Biochemist: The target is a nucleotide modification associated domain-containing protein from metagenomes: MAGRKHGHPRLYEILTEAADLHNRKNRDYAQGGEPLGNFDRRAAIYGLYPGLDLTDPAIVAVLDLLKQLDAYLWMKSEGYEGETESKRARLLDVLVYAGIAMIQEEEDGR

The starting design is an 81-residue minibinder: SPNSPEAIARAVRELLRKSMTKEEVRELAAITDLKEQRRLILSIVKKFVKDNGVDIDPNTLATALQALIISDPEEAKAVID

Where do they meet?

Structural biologist: On a mostly helical site. Binder helices 1, 4 and 5 surround target Phe39, and helix 4 also covers target Ala43, Tyr46, Leu63 and the loop around Pro50. Target Asp40, Arg42 and Lys67 form salt bridges with the binder. All structures and outcomes here come from computation, not experiment.

Biochemist: Take that design as the reference, our best so far. Is there any binding benefit from p.Leu34Gln with p.Leu68Glu?

Structural biologist: None. The pair is a predicted liability. Binder Leu34 rests on target Thr55, and binder Leu68 nestles among target Phe39, Arg42, Ala43 and Tyr46. This candidate cannot be placed reliably, but burying a carboxylate beside aromatic rings is probably costly.

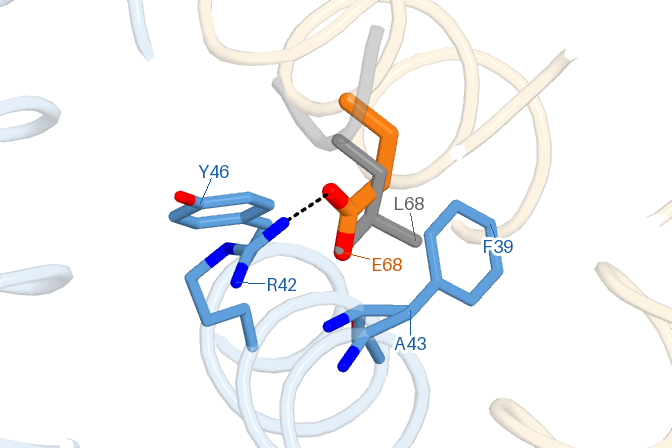
Binder p.Leu68Glu, old side chain gray and new orange, with target Phe39, Arg42, Ala43 and Tyr46 in blue. Each close-up shows one of several predicted models, with close polar atoms joined by dashes; the description keeps to bonds found in a majority of the models.

Biochemist: Is p.Thr60Asn with p.Ser71Val predicted to improve on the reference?

Structural biologist: Yes, greatly, and it becomes the reference. On binder helix 4, Thr60 simply leans on target Gly47, whereas Asn60 hydrogen-bonds to that residue's backbone and touches target Pro50. Binder Ser71 only grazes the surface, while Val71 settles against target Leu63 and Asp64, plausibly giving the leucine a better nonpolar partner. Binder Pro5 also gains target Ala44 and Leu48, although binder Ile70 loses target Leu63 and binder Glu75 loses a hydrogen bond. Neither mutation can be credited alone.

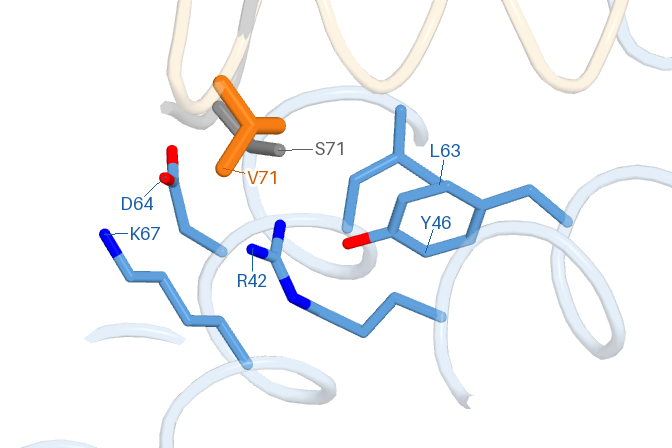
Binder p.Ser71Val with target Leu63, Asp64 and Lys67.

Biochemist: Rate p.Ala67Gln, p.Leu68Ile and p.Ala76Ser together as positive, negative or null for affinity.

Structural biologist: Strongly negative, by prediction. Binder Ala67 fits against target Tyr46 and Leu63, next to binder Leu68, while binder Ala76 skims target Phe39. No dependable arrangement emerges. A longer polar side chain and a differently branched neighbor may spoil helix 4's close fit.

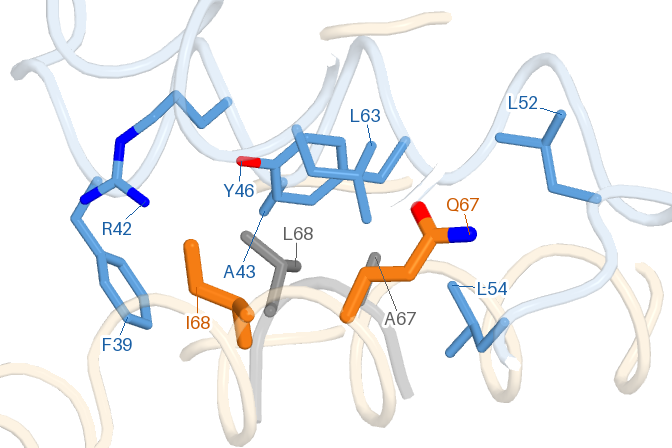
Binder p.Leu68Ile and p.Ala67Gln with target Phe39, Tyr46 and Leu63.

Biochemist: Is binding better after p.Arg10Lys, p.Thr32Ser, p.Ile44Arg and p.Ile56Val, or not?

Structural biologist: Better, yes, as modelled, so all are carried forward. These positions, in binder helices 1 and 3 and the loops, make no stable target contact before or after. Binder Lys35 eases off target Thr55, but the contacts do not explain the gain.

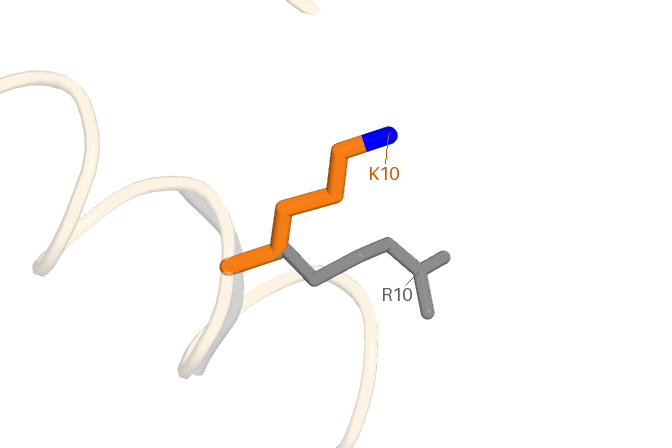
Binder p.Arg10Lys, with no target residue close enough to draw.

Biochemist: Would p.Arg13Lys with p.Leu34Met help or hurt the interaction?

Structural biologist: Hurt, badly, in the prediction. On binder helix 1, Lys13 keeps arginine's salt bridge to target Asp40 and also lies against target Phe39. Binder Met34 keeps target Thr55 and adds Leu54. Binder Pro5 loses target Leu48, which hardly accounts for so large a drop.

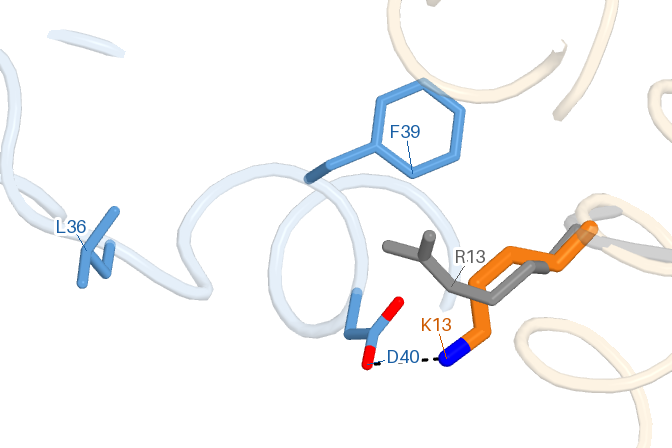
Binder p.Arg13Lys with target Leu36, Phe39 and Asp40.

Biochemist: Any binding benefit from p.Leu40Lys, p.Asp57Ala and p.Leu61Ile?

Structural biologist: Yes, a predicted benefit, and this candidate becomes the reference. The mutations sit in binder helix 3, a loop and helix 4, respectively, and neither old nor new residues engage the target steadily. Binder Val12 loses target Phe39, leaving the improvement unexplained.

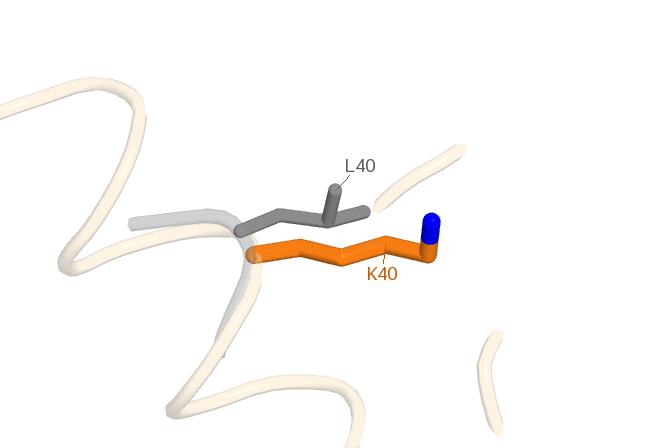
Binder p.Leu40Lys, with no target residue within drawing range.

Biochemist: Is the candidate with p.Asn60Gln, p.Thr63Tyr and p.Ala67Trp an improvement?

Structural biologist: No, a large predicted step backward, with no trustworthy placement. Binder Asn60 and Thr63 hydrogen-bond to the backbone of target Gly47 and Pro50, respectively. Longer side chains may overshoot those partners, and tryptophan probably cannot fit where alanine meets target Tyr46 and Leu63.

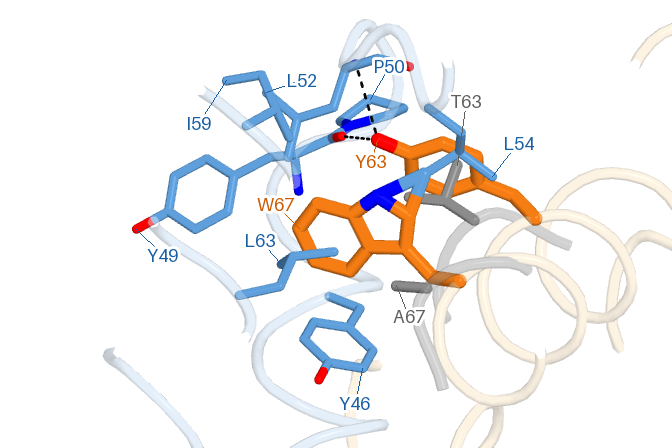
Binder p.Thr63Tyr and p.Ala67Trp with target Tyr46, Pro50 and Leu63.

Biochemist: How do you rate p.Leu34Phe with p.Ala64Ile: positive, negative or null?

Structural biologist: Negative, with a large computed loss. Binder Phe34 extends beyond target Thr55 to Val60. Binder Ala64 touches only target Ala43, while isoleucine also reaches Tyr46 and Gly47. Despite further gains elsewhere, binder Ile8 loses target Gly47, and binder Ala9 loses target Asp40 and Ala44. The added bulk may shift helix 1.

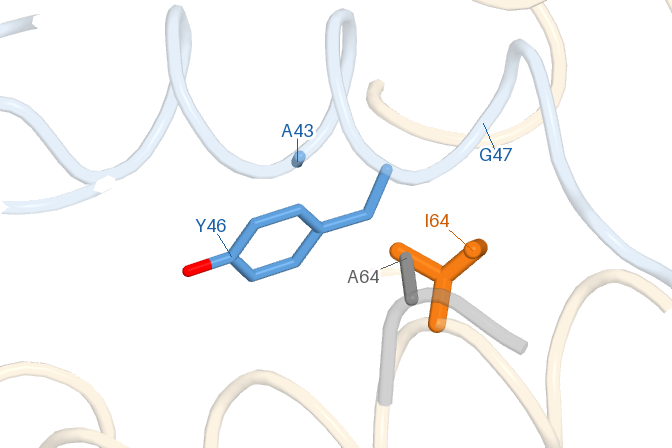
Binder p.Ala64Ile with target Ala43, Tyr46 and Gly47.

Biochemist: Is binding better after p.Asn3Ala, p.Lys35Gln and p.Glu75Lys?

Structural biologist: No, it's expected to be far worse. Binder positions 3 and 35 only brush the target either way. On binder helix 5, Glu75 pairs with target Arg42 and Lys67. Lysine still touches target Phe39 but forfeits those salt bridges, so the charge reversal is the likeliest cause.

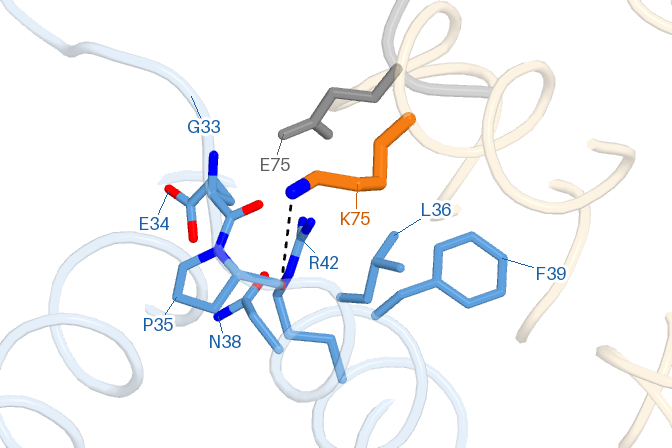
Binder p.Glu75Lys with target Asn38, Phe39 and Arg42.

Biochemist: Would p.Lys35Leu, p.Thr63Met, p.Ala64His and p.Asp72Tyr help or hurt?

Structural biologist: They're predicted to hurt severely, and the new contacts are uncertain. Binder Lys35 is marginal, but methionine cannot replace the hydroxyl of binder Thr63 near target Pro50. Histidine may crowd target Ala43, and tyrosine lacks the charge that pairs binder Asp72 with target Lys67.

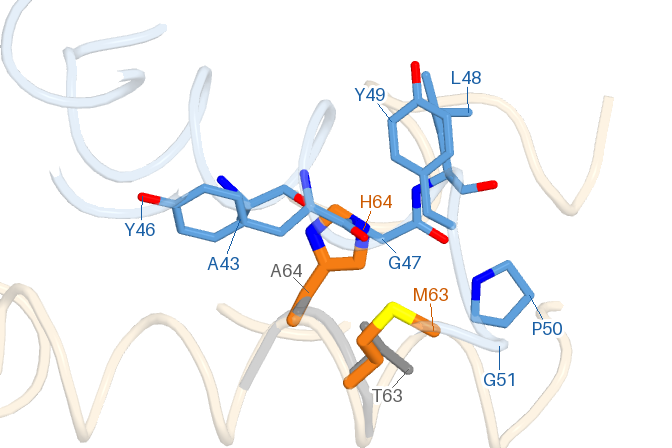
Binder p.Thr63Met and p.Ala64His, overlaid on the reference pose, with target Ala43, Tyr46 and Pro50.

Biochemist: Any benefit from p.Asn59Glu, p.Asn60Val, p.Val71Ser and p.Lys77Ala?

Structural biologist: None. They're a modelled liability. Binder Val60 touches target Gly47 and Pro50 but loses asparagine's hydrogen bond. Binder Ser71 trades packing against target Leu63 and Asp64 for a hydrogen bond to that aspartate, perhaps a poor exchange because water competes for it. Binder position 59 stays peripheral and 77 stays off the interface. Amid other shifts, binder Glu75 loses its bridge to target Lys67.

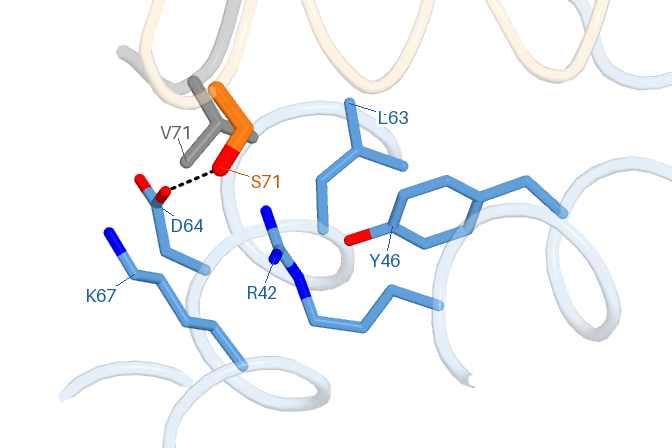
Binder p.Val71Ser with target Leu63, Asp64 and Lys67.

Biochemist: Do p.Arg38Trp, p.Ala67Phe, p.Val71Tyr and p.Asp72Arg improve on the reference?

Structural biologist: No, they're a major predicted setback, with no convincing bound structure. Binder Arg38 hydrogen-bonds to the backbone of target Pro50, which tryptophan may not manage. The new rings at 67 and 71 probably crowd target Leu63, and arginine at 72 would face target Lys67 with a like charge.

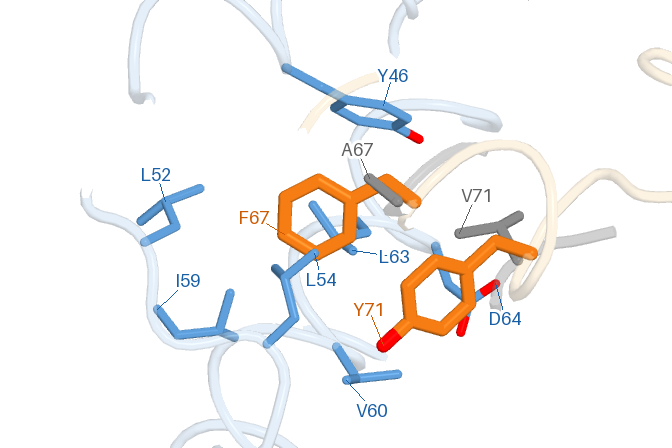
Binder p.Val71Tyr and p.Ala67Phe, overlaid on the reference pose, with target Tyr46, Leu63 and Asp64.

Biochemist: Rate p.Ser1Gly with p.Asp55Glu for affinity.

Structural biologist: Null, most likely. The prediction is about the same, so the reference stays. Both are mild changes in binder loops, without lasting target contact before or after.

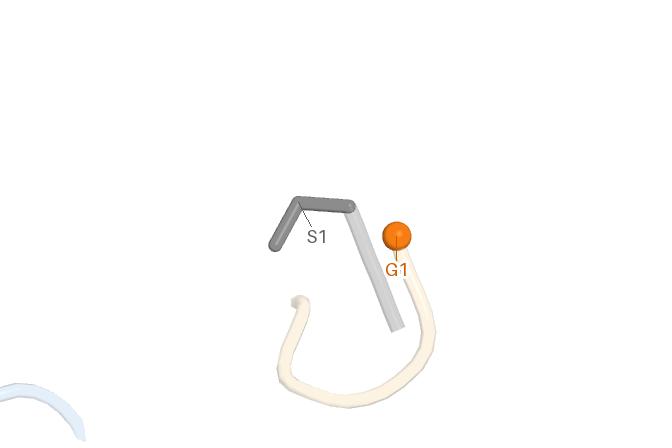
Binder p.Ser1Gly, with no target residue near enough to show.

Biochemist: Is binding better with p.Arg13Leu, p.Asn60Met and p.Val79Phe, or not?

Structural biologist: Not better. It's computed to be much worse, and the binder's position is unclear. Leucine cannot replace arginine's salt bridge to target Asp40, nor methionine asparagine's hydrogen bond to target Gly47. Phenylalanine may also be too large where binder Val79 meets target Phe39.

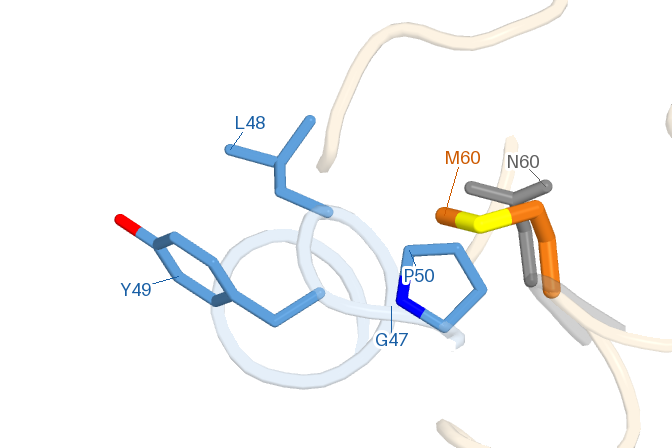
Binder p.Asn60Met, overlaid on the reference pose, with target Gly47, Leu48, Tyr49 and Pro50.

Biochemist: Would p.Asn3Asp, p.Pro5Ile, p.Ile8Glu and p.Leu68Ile help or hurt?

Structural biologist: Hurt, by a wide predicted margin, with no reliable geometry. Binder Pro5 and Ile8 cover target Leu48, with binder Asn3 at the fringe, so acidic groups probably suit that greasy patch poorly. Isoleucine at 68 also moves the branch toward the backbone, possibly disturbing the fit between target Phe39 and Tyr46.

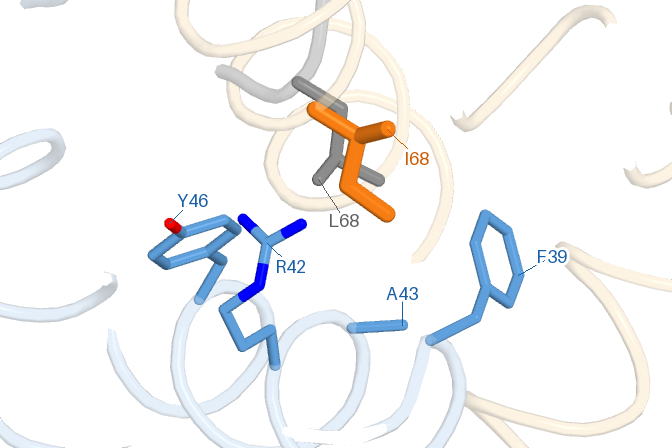
Binder p.Leu68Ile with target Phe39, Arg42, Ala43 and Tyr46.

Biochemist: Any binding benefit from p.Pro5Val with p.Leu68Val?

Structural biologist: None. They're a serious predicted liability. Binder Val5 keeps target Leu48 and adds Ala44. Binder Val68 retains target Phe39, Ala43 and Tyr46 but no longer reaches Arg42. Target Phe39 gains binder Val12 and loses binder Ala76, while binder Ala9 leaves target Ala44. Valine may underfill leucine's space, though that mutation is not isolated.

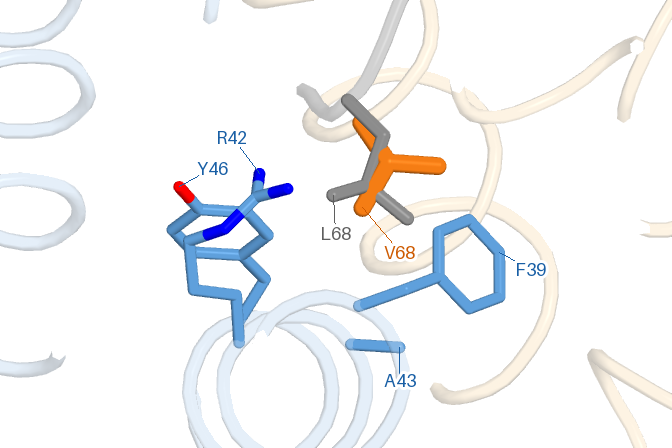
Binder p.Leu68Val with target Phe39, Arg42, Ala43 and Tyr46.

Biochemist: Which design is best overall?

Structural biologist: The one combining p.Thr60Asn and p.Ser71Val with p.Arg10Lys, p.Thr32Ser, p.Ile44Arg, p.Ile56Val, p.Leu40Lys, p.Asp57Ala and p.Leu61Ile. It is predicted to be far better than the start, with a confidently modelled interface. Its sequence is: SPNSPEAIAKAVRELLRKSMTKEEVRELAAISDLKEQRRKILSRVKKFVKDNGVDVAPNNIATALQALIIVDPEEAKAVID

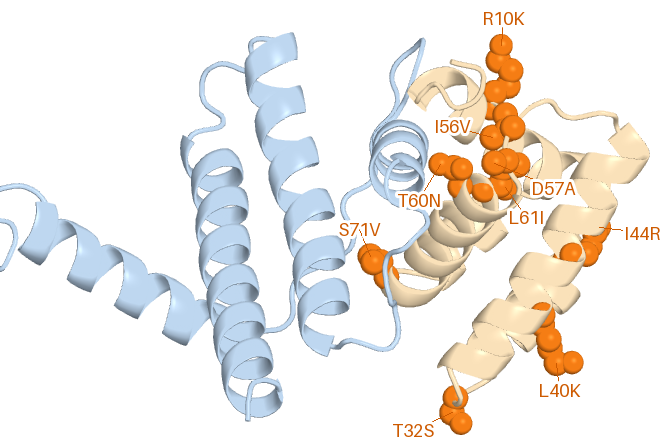
The final complex, target pale blue and binder pale orange, with side chains that differ from the start as orange spheres.

Biochemist: So what does this target want from a binder?

Structural biologist: The mutations come in groups, so individual preferences are inferences. The predictions favor a closely fitting helix 4, with leucine at 68 between target Phe39 and Tyr46, small alanines at 64 and 67, and valine at 71 against target Leu63. Short polar side chains, binder Asn60 and Thr63, suit the backbone of target Gly47 and Pro50.

Around that core, they favor nonpolar cover for target Phe39 and Leu48, binder Leu34 against target Thr55, and complementary charges: binder Arg13 for target Asp40, and binder Asp72 and Glu75 for the target's Arg42 and Lys67 patch. They argue against bulk at binder positions 63, 64 and 67, charge or beta-branching at 68, losing the hydrogen bond at 60, and positive charge at 72 or 75.